The binder covers a surface of molybdopterin oxidoreductase made of threonine- and valine-rich strands, an adjoining helix, and loops that carry several arginines and lysines. It is a helical minibinder of 93 residues that meets this surface mainly through its helices 1 and 4.

Target sequence: MEKRELTCIVCPNGCHLVVEVEGKEIVNISGYECKRGLKYAEDEIIMPKRTLTTTVKAEGGHLPVVSVRTKEPIPKELLNKAVYELSRITVKPPINVGDVIVKNILSTGVDVIATRALYSK

Starting binder: HEEEEEEEDVEILEEAFDDIIDAFFSNNPEEVEKVITNEKLQEALMEDEDNLFIFEHFVERLLAFYSEKGDDSNVKLVKKILRKLEEIRRRRS

Modelled complex:
Amino acid sequence: MEKRELTCIVCPNGCHLVVEVEGKEIVNISGYECKRGLKYAEDEIIMPKRTLTTTVKAEGGHLPVVSVRTKEPIPKELLNKAVYELSRITVKPPINVGDVIVKNILSTGVDVIATRALYSK
Amino acid sequence: HEEEEEEEDVEILEEAFDDIIDAFFSNNPEEVEKVITNEKLQEALMEDEDNLFIFEHFVERLLAFYSEKGDDSNVKLVKKILRKLEEIRRRRS
């Protein structure tokens, strides 16, 4: 069981919230003083996330695209927006595996890295 | 569901991207067919709308690339992939 601590930003009192989590399920939420604080805690903890894998356009490389992934999972609600943001990017060789293609995608704190090398040609 | 299942889907998609890109780069349409009929890929696309969206977007990008180059044979091959994805989308509904 994991305990996550939050400060509620929607409650006038700035409640100190404690959310008890077992795996991906909330077991208990405490410290809230209003329904808005309860919902805030639920949303912050139960935000489904996954790693995004996609491609970005390449110019001057041996391939027309390079595969990329988010280094960590990002909120699923941002996947479509992230895909479209990455679709506007064009990279040029050389690219090495692990190179950061986009830093802090959509202000998630997560970088997007290349998962494949791109050589000139 | 479980984080492990979603990471497996990510790996399935990553492998499919690389295999398809390689098949197009080497002009190997038989390899493209093997990738798009792969049971694990089809299952991943059937189970999760995000997986299907991600893969559809990838294929649409290939279509745009080969259409811009005027590469009619690869455009035809990409359109074959899109038809299979439409079949999957129909089965999901």

Every structure here is predicted, and every outcome is computed from those structures rather than measured. Each variant is made from the current lead, initially the starting binder, and compared with it.

## Variant 1

Under E3→Y, L13→H, E14→Q and N51→V, the predicted interface becomes far weaker. Binder H13 hydrogen-bonds to target T53 where leucine made a nonpolar contact. Binder Q14 loses the salt bridge to target R69, and V51 cannot keep the hydrogen bond to target R50. Position 3 has no steady contact either way, so the other changes are likelier causes.

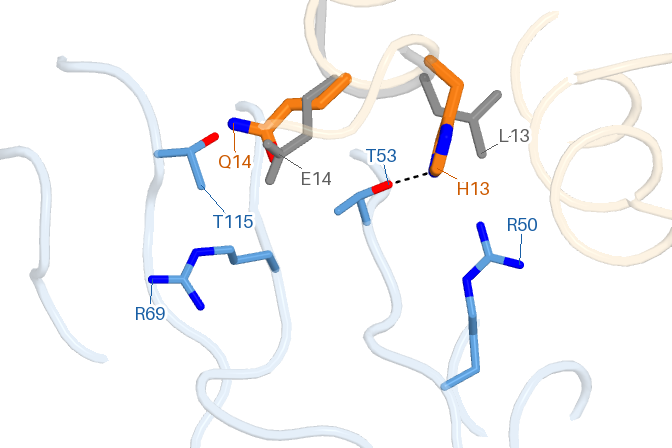
E14→Q and L13→H near target R50, T53, R69 and T115, with old side chains gray, new ones orange and target residues blue. Dashes in these pictures mark polar contacts in a single prediction; the description keeps to bonds found in a majority of the models.

## Variant 2

The binder is modified through E6→T, F17→W, F25→Y and N51→F, and its predicted affinity falls sharply. Binder F17 lies across target T53, T54 and T55, whereas the bulkier tryptophan loses T55, suggesting a poorer fit. The salt bridge from binder position 6 to target K76 also disappears, as does the hydrogen bond from position 51 to target R50.

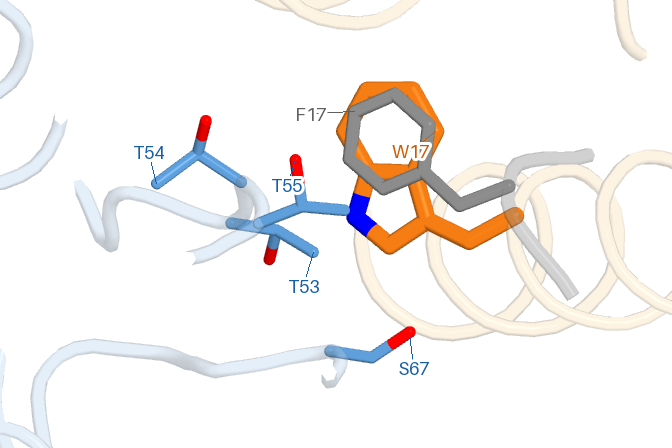
F17→W beside target T53, T54, T55 and S67.

## Variant 3

The variant with E6→L, E14→G, D22→G and D50→S is predicted to perform far worse than the current lead. The first three changes remove salt bridges to target K76, R69 and R116, and binder S50 only grazes target L79. Losing acids probably suits this basic surface poorly, and glycines may also destabilize helix 1.

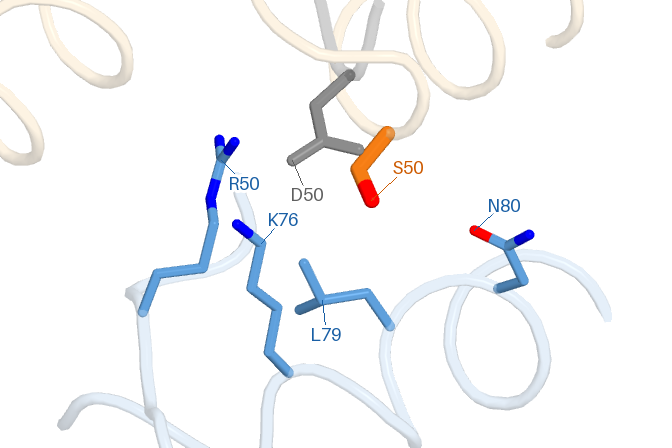
D50→S beside target R50, K76, L79 and N80.

## Variant 4

According to the prediction, E6→R and D18→N make the binder no better or worse at holding the target. Binder R6 puts a positive charge near target K76 in place of a salt bridge. Binder N18 keeps the hydrogen bond to target S67 and replaces the salt bridge to target R116 with a hydrogen bond. The changes may each be mild, or they may cancel.

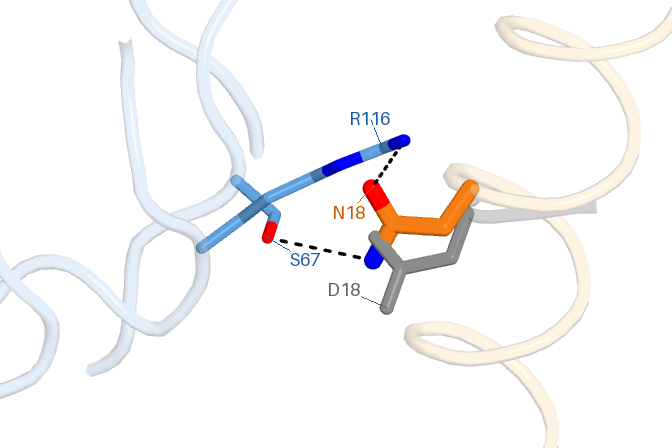
D18→N beside target S67 and R116.

## Variant 5

As a result of V10→S, E14→H, F25→S and F53→E, predicted affinity is lost. Binder F53 rests against N80, V83 and Y84 on the target's helix, while glutamate offers only a hydrogen bond to N80. Binder S10 gains hydrogen bonds to target R50 and T51, and binder H14 to target T115, but these apparently cannot replace the nonpolar contact given up.

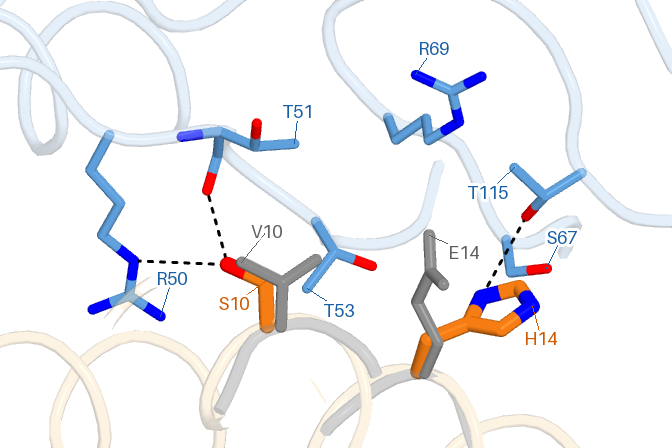
E14→H and V10→S near target R50, T51, T53, R69 and T115.

## Variant 6

Under E6→R and D50→F, the modelled interface becomes weaker. Binder F50 reaches beyond target L79 to L52, N80 and V83, but binder R6 sits near the positive charges of target R50 and K76. Binder D18 also loses its hydrogen bond to target S67. Repulsion may outweigh the ring's added contact, though the pair does not separate these effects.

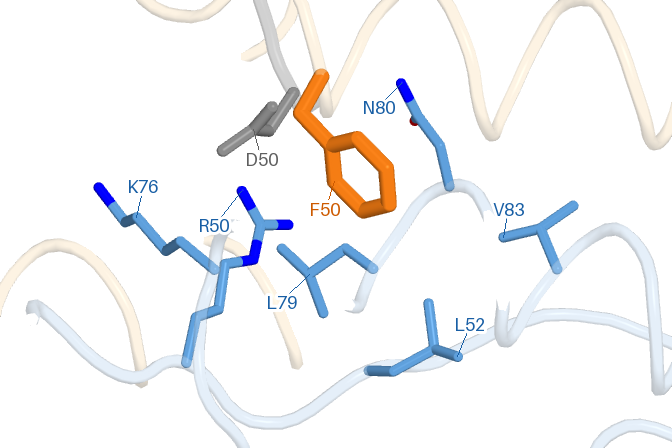
D50→F among target R50, L52, K76, L79, N80 and V83.

## Variant 7

With D50→F, I54→V, R61→K and A64→E, the binder's predicted affinity rises. Binder F50 again covers the largely nonpolar patch around target L52, L79 and V83, this time with binder E6 retained. The smaller V54 contacts target T54 instead of L52. Binder K61 keeps arginine's hydrogen bond to the target's T55 backbone and adds one to S87, while binder E64 just reaches target K57. No single change can be credited, and all four carry forward in the current lead.

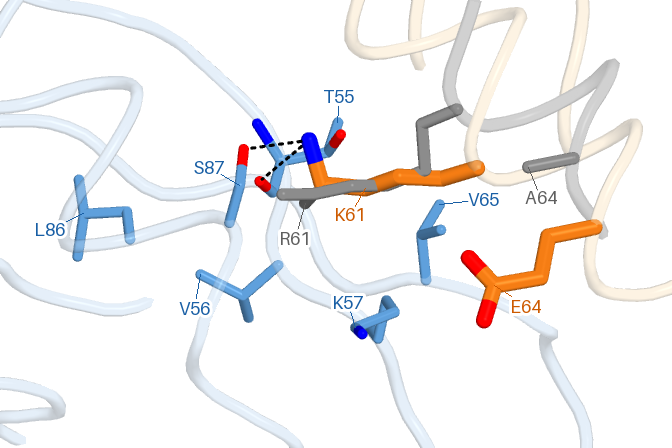
R61→K and A64→E near target T55, V56, K57, V65 and S87.

## Variant 8

Against the target, the E5→Q and E14→R variant is expected to perform on par with the current lead. Binder position 5 makes no steady contact. Binder R14 gives up the salt bridge to target R69, while binder D18 regains its hydrogen bond to target S67. That salt bridge appears dispensable here, and the lead stays unchanged.

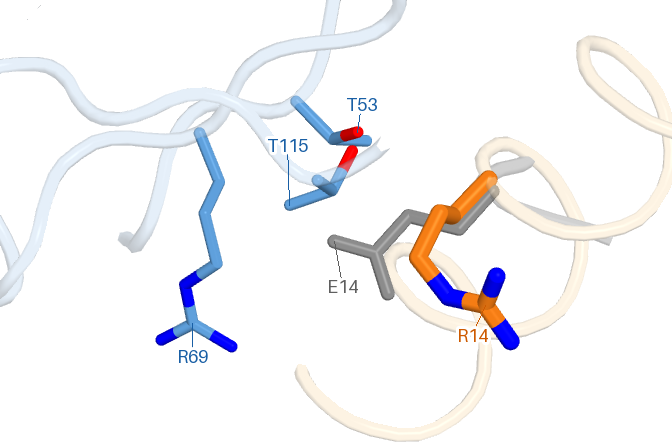
E14→R beside target T53, R69 and T115.

## Variant 9

According to the prediction, E5→Q, E14→K, D22→R and F53→W make the binder much worse at holding the target. Binder R22 turns a salt bridge with target R116 into a meeting of like charges. Binder W53 contacts the same target residues as phenylalanine, but neighbouring H57 loses target Y84. Since variant 8 tolerates Q5 and a positive residue at 14, suspicion falls on the charge reversal at 22 or the larger ring.

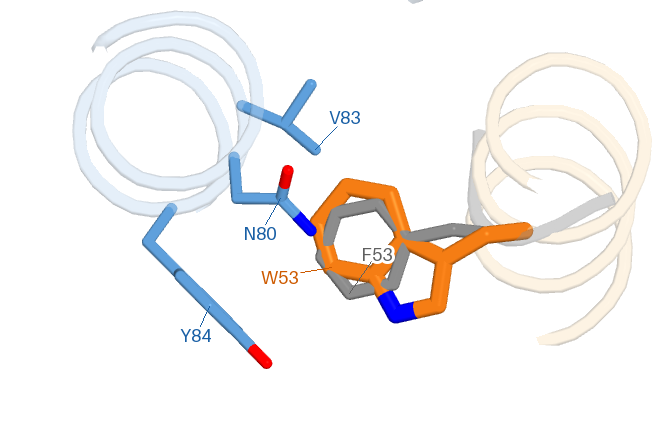
F53→W beside target N80, V83 and Y84.

## Variant 10

As a result of V10→E, D48→W, F53→H and K61→Y, much predicted affinity is lost. Binder H53 no longer covers target V83 and Y84, and binder Y61 loses the hydrogen bonds to target T55 and S87. Binder W48 trades a salt bridge with target R50 for contact with K76 and L79, while binder E10 keeps target T51 but leaves T53. Any of these losses could contribute.

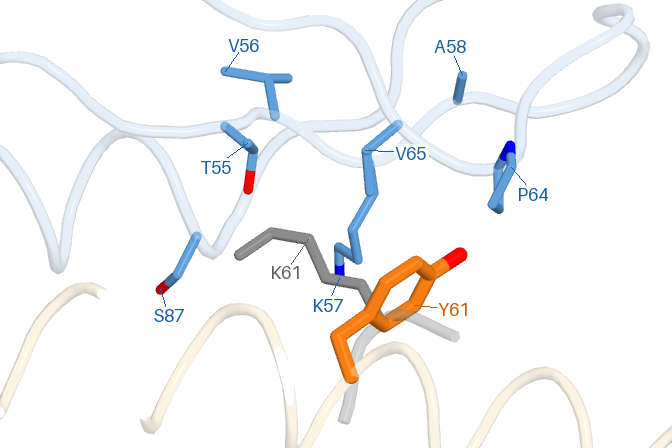
K61→Y among target T55, K57, P64, V65 and S87.

## Variant 11

Under E14→V and F65→Y, the computed interface weakens. Binder V14 still touches target T53, and binder E7 takes over the salt bridge to target R69. Binder Y65 stays against target P64, but nearby L62 loses that proline and binder K61 fits less closely against target T55 and V56. The added hydroxyl may disturb this end of helix 4, though valine's low helix propensity could also matter.

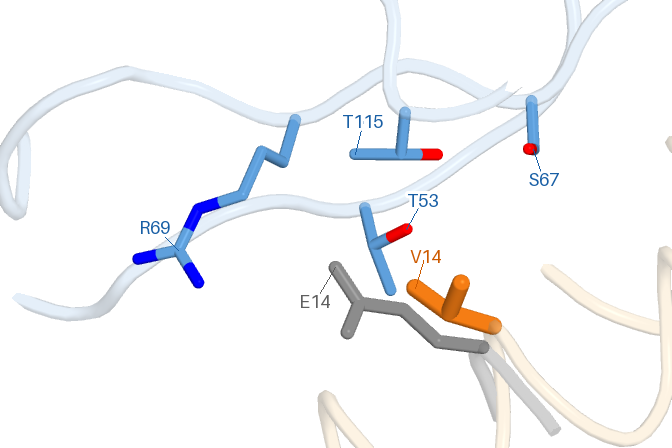
E14→V beside target T53, S67, R69 and T115.

## Variant 12

The binder is modified through E3→V, E5→N, L13→A and E64→D, and its predicted affinity drops steeply. Binder A13 is too short to reach target T53, and binder V10 loses that contact too. The salt bridge from binder position 3 to target K24 also goes, as does the light contact between position 64 and target K57. Together with variant 1, this suggests that leucine matters at 13.

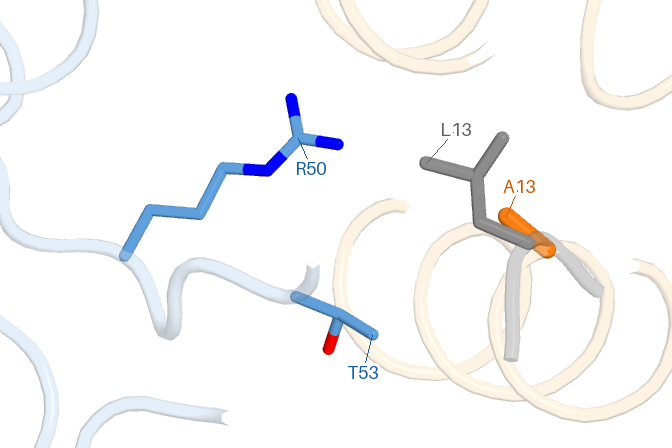
L13→A beside target R50 and T53.

## Variant 13

The E3→S and K61→S variant is predicted to perform about as well as the current lead, which is kept. Binder S3 loses the salt bridge to target K24, and binder S61 retains only a faint contact with target V65. New contacts from binder E2 to target R50 and T51 may compensate, or the lysine may contribute less than its reach suggests.

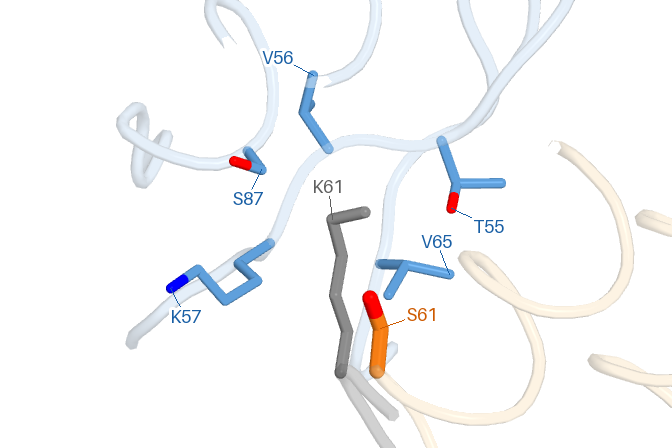
K61→S among target T55, V56, K57, V65 and S87.

## Variant 14

According to the prediction, D18→N and F25→V make the binder better at holding the target. Binder N18 exchanges a salt bridge with target R116 for hydrogen bonds to both S67 and R116, plausibly because an amide can donate as well as accept. Binder E14 shifts from target R69 to T115. Binder V25 only skims target H62, L63 and P64, so its contacts do not explain the gain. Both changes carry forward in the current lead.

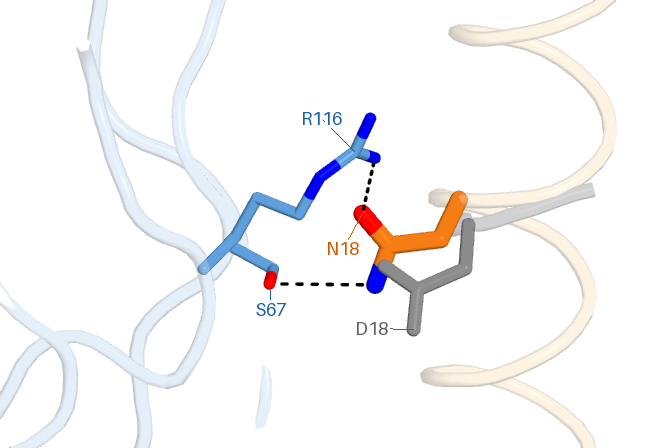
D18→N beside target S67 and R116.

## Variant 15

As a result of N18→E, D22→T, D48→Y and F58→L, modelled affinity is lost. Binder E18 lacks the amide's hydrogen bonds, and the changes at 22 and 48 remove salt bridges to target R116 and R50. Binder L58 keeps target T55 but no longer reaches V65. Both the polar and the nonpolar losses may count.

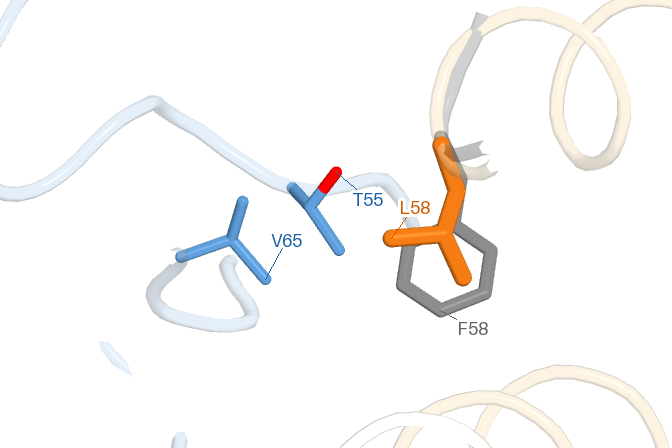
F58→L beside target T55 and V65.

## Variant 16

Under N18→F and K61→E, the predicted interface becomes neither stronger nor weaker. Binder F18 lies against target S67 and R116, with a backbone hydrogen bond to the latter, perhaps replacing what the amide supplied. Binder E61 still hydrogen-bonds to target T55 and touches V56 and K57, so a positive charge seems unnecessary there. Neither change is kept.

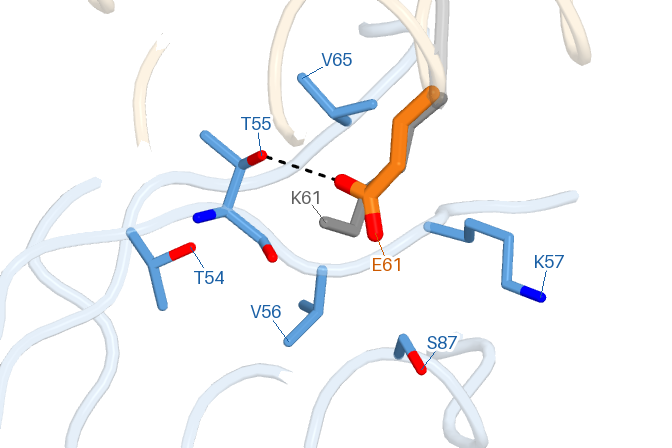
K61→E among target T55, V56, K57, V65 and S87.

## Variant 17

With D9→P and V25→I, the binder's predicted affinity holds steady. Binder position 9 loses only a marginal contact with target R50, and proline appears tolerated despite its tendency to break helices. Binder I25, like valine, merely brushes the target loop from H62 to P64, while binder I21 loses target L63. Neither change is carried forward.

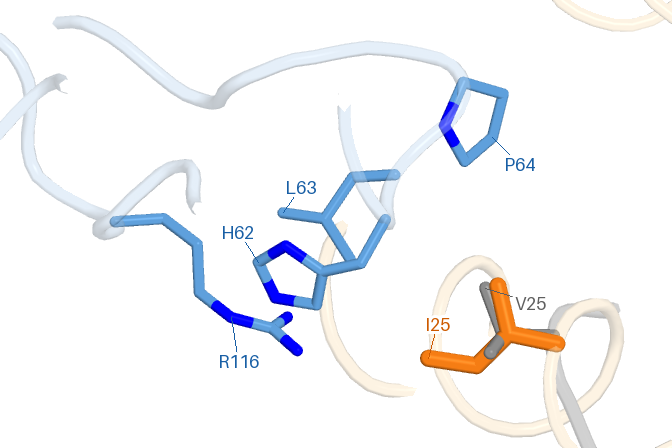
V25→I beside target H62, L63, P64 and R116.

## The final design

The best design overall is variant 14, which is predicted to bind far better than the starting binder. It carries D18→N, F25→V, D50→F, I54→V, R61→K and A64→E.

Final binder: HEEEEEEEDVEILEEAFNDIIDAFVSNNPEEVEKVITNEKLQEALMEDEFNLFVFEHFVEKLLEFYSEKGDDSNVKLVKKILRKLEEIRRRRS

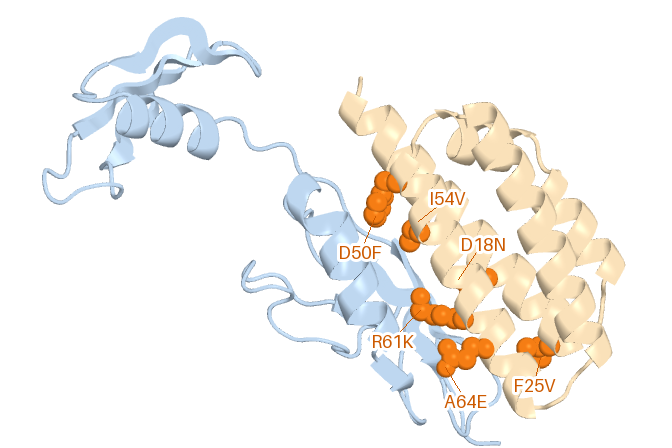
The final complex, with the target pale blue, the binder pale orange and side chains that differ from the start as orange spheres.

## What the target wants

The predictions favor a nonpolar binder face over the target's strands, supplied by V10, L13, F17 and I21 on helix 1 and V54, F58 and L62 on helix 4. They favor phenylalanines at binder positions 50 and 53 against the target's helix, and at 65 against target P64. Because changes come in groups, these individual preferences are inferences.

Around that face, the favored designs keep acids at binder positions 6, 22 and 48, opposite target K76, R116 and R50. Asparagine at 18 paired with valine at 25 is also favored. Binder positions 3, 14 and 61 allow some latitude, since each can lose a polar contact without a clear predicted cost.

The predictions argue against small or polar replacements for binder L13, replacing F53, enlarging F17 to tryptophan, putting a positive charge at 22, and removing several acids that face the target's basic residues at once.